Antibody mutations against an ASCH domain-containing protein from Bacillota

Target: MRALSLRPDYAWEVLTGEKVFEYRTWPTKHRGDLLICATAKKIEGFISRHAIVVVEVTDCQKLSDGTYAWKLDNIRCIKPFPVKGQQRLFNVDDSLIEYPCEQDIIVIDGEEYVTDQFFDQYYEALVD

Starting antibody Fv: VH: QVQLQESGPGLVAPSQSLSITCTVSGFSLTDYSVNWVRQPPGKGLEWLGMIFDDGDTAYNSALKSRLSISKDNSKSQVFLKMNSLHTDDTARYYCARINLEGDAYWGQGTTVTVSS VL: DIVLTQSPASLSASVGETVTITCRASGNVKDILAWYQQKQGKSPQLLVYYADVLADGVPSRFSGSGSGTQYSLKINSLQPDDFGSYYCQHSKSNRWTFGGGTKLEIK

The predicted pose of the binder on its target:
Amino acid sequence: MRALSLRPDYAWEVLTGEKVFEYRTWPTKHRGDLLICATAKKIEGFISRHAIVVVEVTDCQKLSDGTYAWKLDNIRCIKPFPVKGQQRLFNVDDSLIEYPCEQDIIVIDGEEYVTDQFFDQYYEALVD
Amino acid sequence: QVQLQESGPGLVAPSQSLSITCTVSGFSLTDYSVNWVRQPPGKGLEWLGMIFDDGDTAYNSALKSRLSISKDNSKSQVFLKMNSLHTDDTARYYCARINLEGDAYWGQGTTVTVSS
Amino acid sequence: DIVLTQSPASLSASVGETVTITCRASGNVKDILAWYQQKQGKSPQLLVYYADVLADGVPSRFSGSGSGTQYSLKINSLQPDDFGSYYCQHSKSNRWTFGGGTKLEIK
Repeated sequence: MRALSLRPDYAWEVLTGEKVFEYRTWPTKHRGDLLICATAKKIEGFISRHAIVVVEVTDCQKLSDGTYAWKLDNIRCIKPFPVKGQQRLFNVDDSLIEYPCEQDIIVIDGEEYVTDQFFDQYYEALVD
Repeated sequence: QVQLQESGPGLVAPSQSLSITCTVSGFSLTDYSVNWVRQPPGKGLEWLGMIFDDGDTAYNSALKSRLSISKDNSKSQVFLKMNSLHTDDTARYYCARINLEGDAYWGQGTTVTVSS
Repeated sequence: DIVLTQSPASLSASVGETVTITCRASGNVKDILAWYQQKQGKSPQLLVYYADVLADGVPSRFSGSGSGTQYSLKINSLQPDDFGSYYCQHSKSNRWTFGGGTKLEIK
């Protein structure tokens, strides 16, 4: 799966749905699944050095200041796992990606979420 | 286990072209980018350019018109070519697998002397 | 382009002393800053990345700090093996920049 490393705080914002656009100075032709990883920078209250969440890149728009907005959709929680990222996009072995089981997923207003138990076990337990 | 090794011509005449091969082991070029850096005798480090896992390239803007970086993933080789050599291009040339996540693997470097 | 200005250009110190080397960026580098050590005749070795994260195997007497445009490398209790040249480095998605270097010599 193609992957992108973000600062731990920004990777968390993608996970929570607060960040729906990723801003970069470079464009991408990649569409489909993107593994969001947190960098090694330790920021209190966030997860570092791990793959965090899978999203879908649906668009890449050039902005008036010459930067690019990557539209991120279809947030899918995973069991976070250690990863060392690279500059720009990089590859991560799909076999490392483990999704929640059906029992760990609840539906609220047509949207899928992980249970509080799953989130506490796999996300909150890794927070610095 | 991760290793990079440069192989170059040693001595090259001005106005000729430089070709250096970086042979890598312990990792796949389809998974990692590789950088080229040079160091003139007694001087600092100068970044030349890089090749990404997907084959895209980036170059030092001051040298871009003279540089070409390519690779052969199946042979685990990265190539640096520099045209129109000057005596100022005399340096030790390194290839390196460096990321922003704490990995830094450098070759030993190869010395290239540009002299008439 | 970001320009990195290192200070001092050279420094003499004794074993056991504490030294600080600075790197000033011409623009905000957002903690994307690394420090390298290079001993004479050897390849550069990574010490610090993301301004303050030690690379694996680097002794804890090395530390990085700073933010925005001002960064520092501190070396506590200098050892004989610490003498050499030090470079700061910044990278963008398509560009790398090294500082001019600081030569650390034994007094």

All structures and binding outcomes here are computed predictions, with no experiment behind them.

Problem 1. Numbering is sequential along each chain; H: and L: mark the antibody's heavy and light chains, and unprefixed residues are the target's. H:Asp31 hydrogen-bonds to Gln86 through its backbone, and H:Phe52 rests against Arg88. What would you anticipate from H:Asp31→Ser + H:Phe52→Trp?

Solution. A predicted decline, so the starting design remains the parent. The serine keeps the backbone bond and the tryptophan reaches Gln87 as well as Arg88; these contacts do not explain the loss.

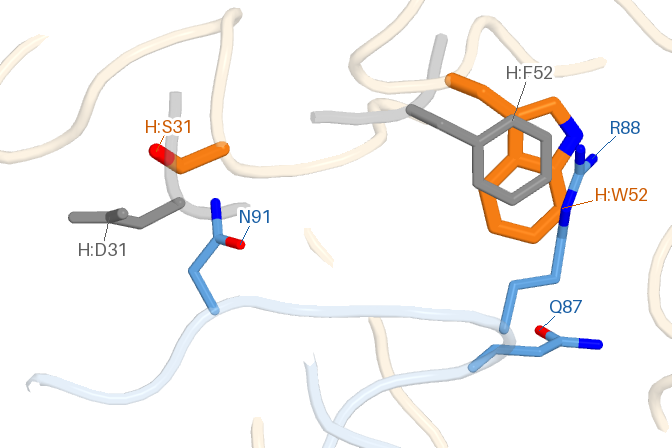
H:Asp31→Ser + H:Phe52→Trp near Gln87, Arg88 and Asn91, with old side chains gray, new ones orange and target residues blue. Each close-up shows one of several predicted models, with close polar atoms joined by dashes; the discussion ignores those that don't recur across predictions.

Problem 2. H:Glu101 lies against Thr39, Lys84 and Gly85 and bonds to the Ala40 backbone, while L:Asn94 grazes Gln87 and Arg88. What happens to binding with H:Glu101→Asp + L:Asn94→Asp?

Solution. Predicted binding improves, and this becomes the parent. H:Asp101 bonds to the backbones of both Ala40 and Gly85, while L:Asp94 bonds to Gln87 and forms a salt bridge with Arg88. These gains apparently outweigh contacts lost elsewhere with Gly85, Gln87 and Trp26.

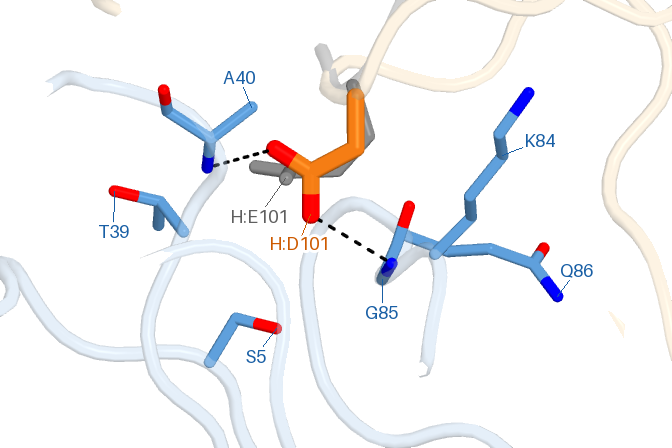
H:Glu101→Asp beside Thr39, Ala40, Lys84 and Gly85.

Problem 3. H:Asp101 now links Ala40 and Gly85, and L:Asp94 holds Gln87 and Arg88. Is binding stronger or weaker with H:Asp101→Gly + L:Asp94→Leu?

Solution. Much weaker, as modelled; the parent stays. The glycine keeps only a backbone bond to Gly85, and the leucine leans on Arg88 without pairing with its charge. Losing both carboxylates is the likely cost.

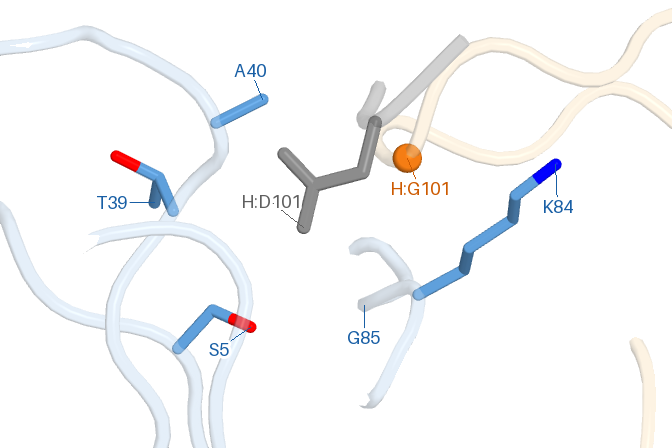
H:Asp101→Gly beside Ala40, Lys84 and Gly85.

Problem 4. H:Leu100 touches Gln87, L:Ile32 has no stable target contact, and L:Val53 skims Ala40, Lys41 and Arg49. What do you expect from H:Leu100→Ile + L:Ile32→Asp + L:Val53→Ile?

Solution. A predicted improvement, and all three carry forward. H:Ile100 lies along Gly85, Gln86 and Gln87, L:Ile53 settles against Ala40, and L:Asp32 makes no lasting contact. Closer packing may compensate for two lost bonds to Lys41, though no mutation can be credited alone.

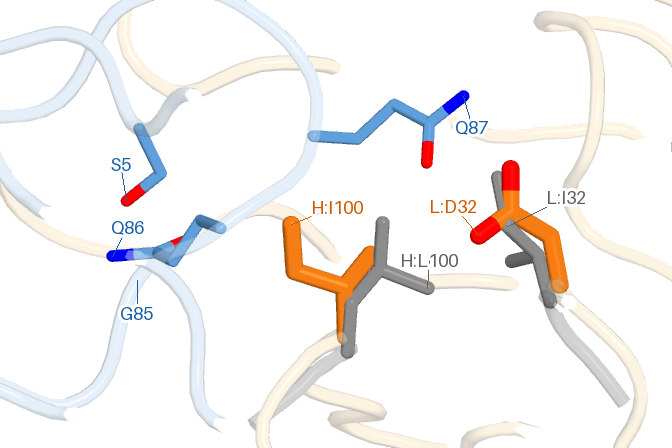
H:Leu100→Ile and L:Ile32→Asp, with Gly85, Gln86 and Gln87.

Problem 5. H:Asp56 and L:Asp94 both form salt bridges with Arg88. How does binding respond to H:Asp56→Asn + L:Asp94→Tyr?

Solution. Predicted binding deteriorates sharply, and the parent stands. The asparagine only brushes Arg88. The tyrosine bonds to Arg24, Trp26 and the Arg88 backbone, yet these contacts seem a poor exchange for two charge pairs.

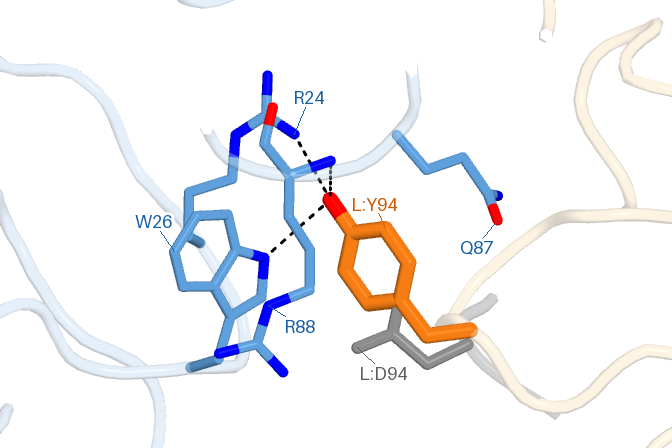
L:Asp94→Tyr among Arg24, Trp26, Gln87 and Arg88.

Problem 6. H:Tyr32 rests on Gln86, to which H:Ser33 makes a backbone hydrogen bond. Stronger or weaker with H:Tyr32→Arg + H:Ser33→Asp?

Solution. Far weaker in the prediction, so neither is kept. The aspartate adds a bond to Gln86, but the arginine makes only glancing contacts and H:Asp31 loses its backbone bond. Trading an aromatic ring for a positive charge near Lys84 may be responsible.

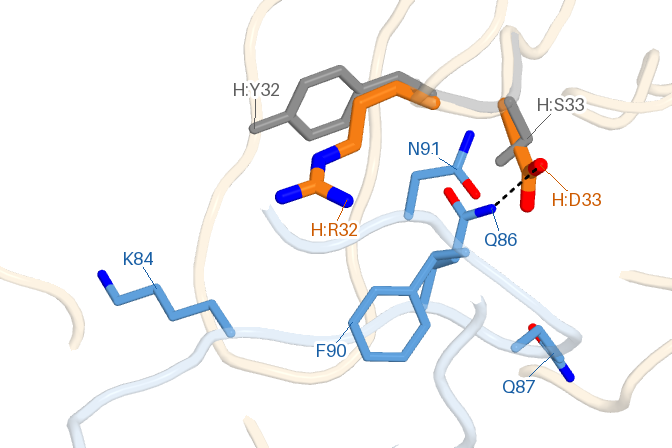
H:Tyr32→Arg + H:Ser33→Asp near Lys84, Gln86 and Asn91.

Problem 7. H:Asp101 bonds to the Ala40 and Gly85 backbones, and L:Asp56 pairs with Lys84. What would you anticipate from H:Asp101→Pro + L:Asp56→Val?

Solution. A large predicted decline; the parent is unchanged. The proline touches Gln87 instead, and the valine has no steady partner. Neither side chain can hydrogen-bond or pair with a charge, which plausibly explains the drop.

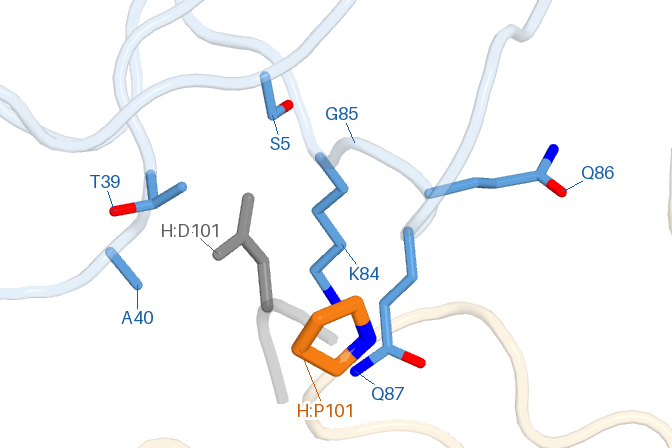
H:Asp101→Pro with Ala40, Lys84, Gly85 and Gln87.

Problem 8. H:Asp53 forms a salt bridge with Arg2, as L:Asp94 does with Arg88. What happens with H:Asp53→Thr + L:Asp94→Gly?

Solution. Computed binding deteriorates, and the pair is dropped. The threonine hydrogen-bonds to Arg2 and the Leu89 backbone, while the glycine scarcely reaches Gln87. Neutral bonds apparently cannot make up for two salt bridges.

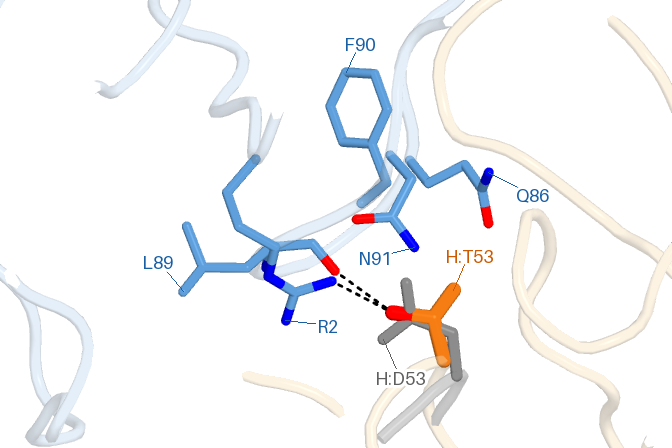
H:Asp53→Thr near Arg2 and Leu89.

Problem 9. H:Asp101 sits between Ala40 and Gly85, and L:Asp94 pairs with Arg88. Stronger or weaker with H:Asp101→Glu + L:Asp94→Glu?

Solution. Neither; predicted binding is about equal, and the parent stays. H:Glu101 keeps the bond to Ala40 but not Gly85, and L:Glu94 keeps the salt bridge. Charge seems to matter more here than length.

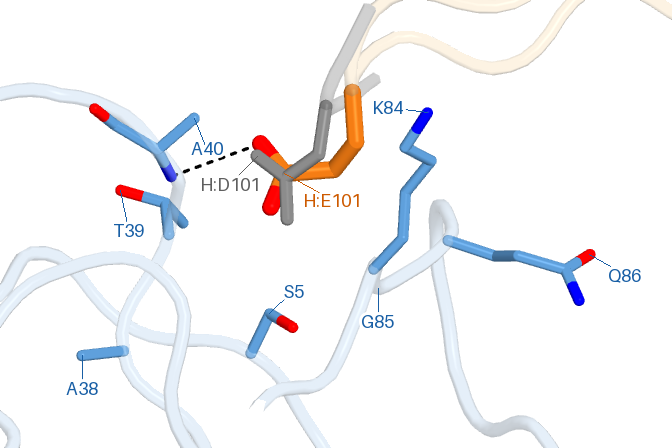
H:Asp101→Glu beside Thr39, Ala40 and Gly85.

Problem 10. L:Asp56 pairs with Lys84, and L:Asp94 with Arg88. What do you expect from L:Asp56→Thr + L:Asp94→Ile?

Solution. A steep predicted decline, so both are discarded. The threonine finds no stable contact, and the isoleucine merely lies against Arg88. Once again, two lost salt bridges are the probable cause.

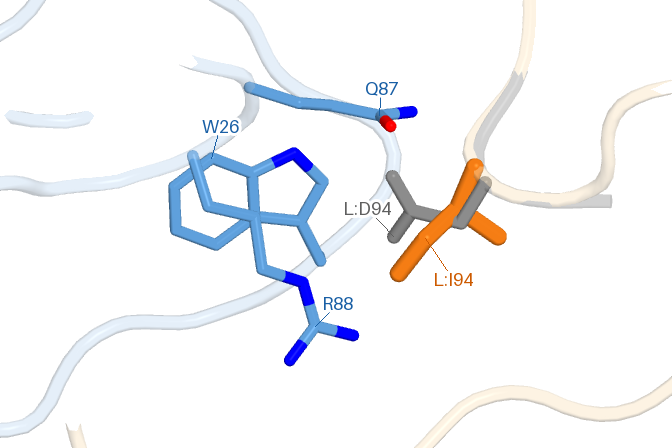
L:Asp94→Ile near Trp26, Gln87 and Arg88.

Problem 11. H:Asp31 bonds to Gln86 through its backbone, H:Asp56 pairs with Arg88, and H:Ile100 covers Gly85 to Gln87. How does binding respond to H:Asp31→Glu + H:Asp56→Ile + H:Ile100→Ala?

Solution. Predicted binding deteriorates badly, and the parent holds. The complex cannot be modelled reliably, so no new contacts can be read. Removing an acidic partner of Arg88 is one suspect, but remains a guess.

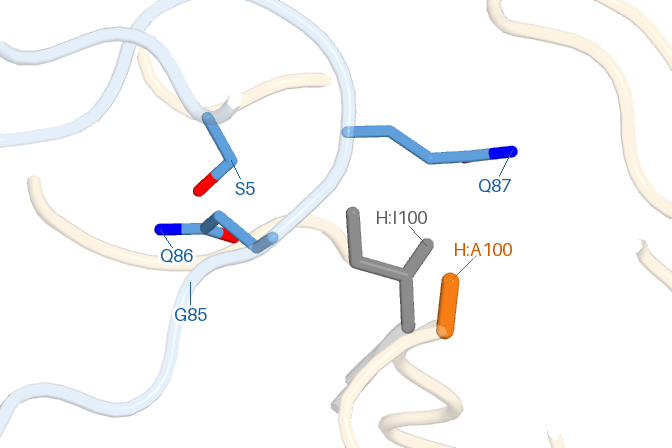
H:Ile100→Ala with Gly85, Gln86 and Gln87.

Problem 12. H:Asp101 links Ala40 and Gly85, H:Asp103 pairs with Lys84, and L:Tyr50 spans Thr39 to Lys41. Stronger or weaker with H:Asp101→Asn + H:Asp103→Gly + L:Tyr50→Ile?

Solution. Weaker, by prediction; none carries forward. The asparagine bonds to the Lys84 backbone instead, the glycine gives up the salt bridge, and the isoleucine misses Thr39. New bonds elsewhere to Gly85 and Gln87 seem insufficient to compensate.

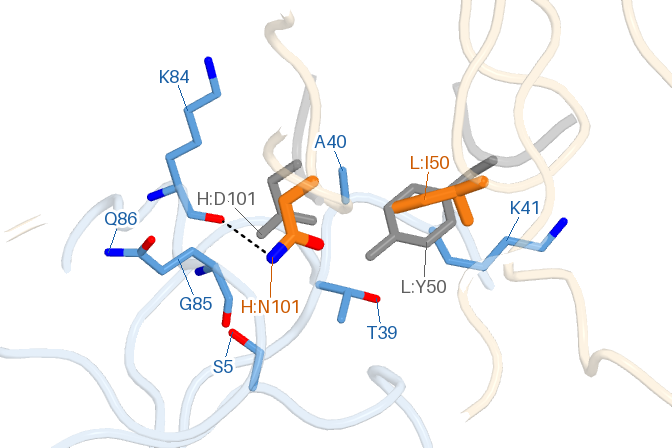
H:Asp101→Asn and L:Tyr50→Ile near Thr39, Ala40, Lys41 and Lys84.

Problem 13. H:Asp31 makes its backbone bond to Gln86, and L:Asp94 its salt bridge to Arg88. What would you anticipate from H:Asp31→Thr + L:Asp94→Val?

Solution. A predicted decline, leaving the parent in place. The threonine preserves the backbone bond, while the valine nestles against Trp26 and Arg88. The missing salt bridge is the likelier cause, although both mutations remove a negative charge.

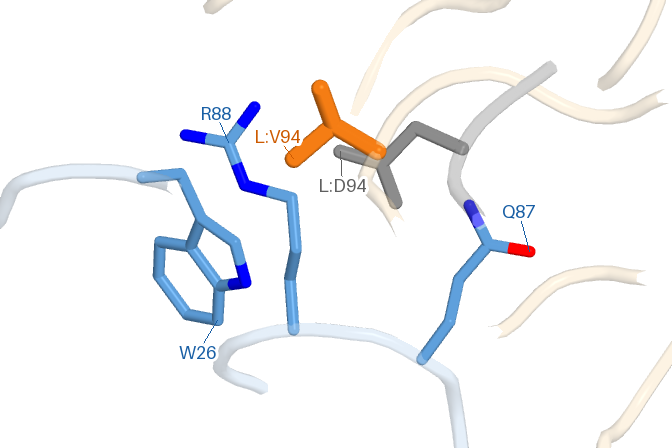
L:Asp94→Val near Trp26 and Arg88.

Problem 14. H:Ile100 lies along Gly85 to Gln87, and H:Asp101 bonds to Ala40 and Gly85. What happens with H:Ile100→Gly + H:Asp101→Glu?

Solution. Predicted binding stays about level, and the parent is retained. The glycine loses steady contact, while the glutamate keeps the Ala40 bond. Bulk at H:100 therefore looks dispensable, at least beside glutamate, so the alanine in round 11 may not be to blame.

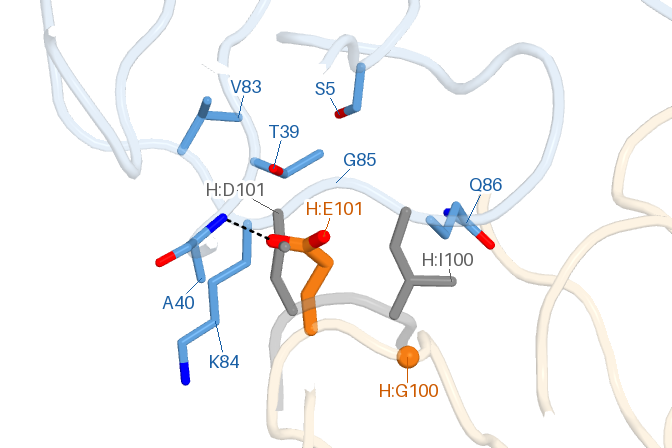
H:Ile100→Gly + H:Asp101→Glu near Thr39, Ala40, Gly85 and Gln86.

Problem 15. H:Ser33 bonds to Gln86 through its backbone, and L:Lys30 grazes Lys41. Stronger or weaker with H:Ser33→Asn + L:Lys30→Asp?

Solution. Stronger, as predicted, and both are kept. The asparagine retains the Gln86 bond and adds one to the Gln87 backbone. The aspartate forms salt bridges with Arg7 and Lys41, plus a backbone bond to Lys41, plausibly turning repulsion into attraction. Either mutation, or both, may supply the gain.

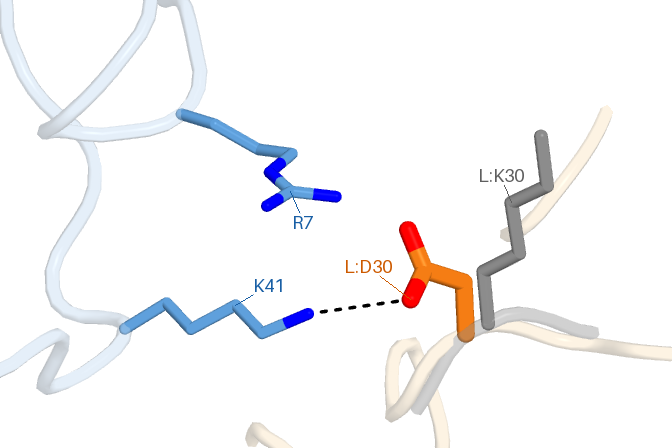
L:Lys30→Asp with Arg7 and Lys41.

The best design combines the mutations of rounds 2, 4 and 15. It is predicted to bind far better than the start, with a confidently modelled interface.

Final design: VH: QVQLQESGPGLVAPSQSLSITCTVSGFSLTDYNVNWVRQPPGKGLEWLGMIFDDGDTAYNSALKSRLSISKDNSKSQVFLKMNSLHTDDTARYYCARINIDGDAYWGQGTTVTVSS VL: DIVLTQSPASLSASVGETVTITCRASGNVDDDLAWYQQKQGKSPQLLVYYADILADGVPSRFSGSGSGTQYSLKINSLQPDDFGSYYCQHSKSDRWTFGGGTKLEIK

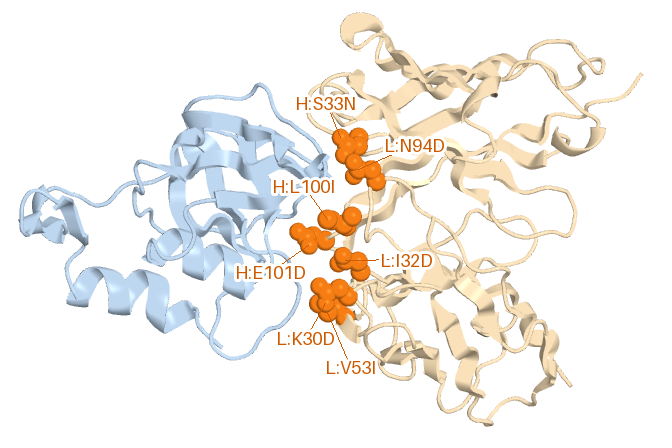
The final complex, with the target pale blue, the binder pale orange and side chains that differ from the start as orange spheres.

Against this target, the predictions favor acidic side chains facing its basic ones: H:Asp56 and L:Asp94 for Arg88, H:Asp53 for Arg2, H:Asp103 and probably L:Asp56 for Lys84, L:Asp30 for Arg7 and Lys41, and L:Asp31 for Lys41. H:101 suits a carboxylate that reaches the Ala40 backbone, and glutamate appears acceptable both there and at L:94. Around these charges, the favored design has H:Tyr32 on Gln86, H:Asn33 bonding to Gln86 and Gln87, H:Phe52 on Arg88, and L:Tyr50 and L:Ile53 against Ala40.

The predictions argue against placing positive charges near the target's lysines, and against trading salt bridges for packing or neutral hydrogen bonds. Every variant that replaces L:Asp94 or H:Asp101 with an uncharged residue fares worse, although each also carries another mutation, so these preferences remain inferences.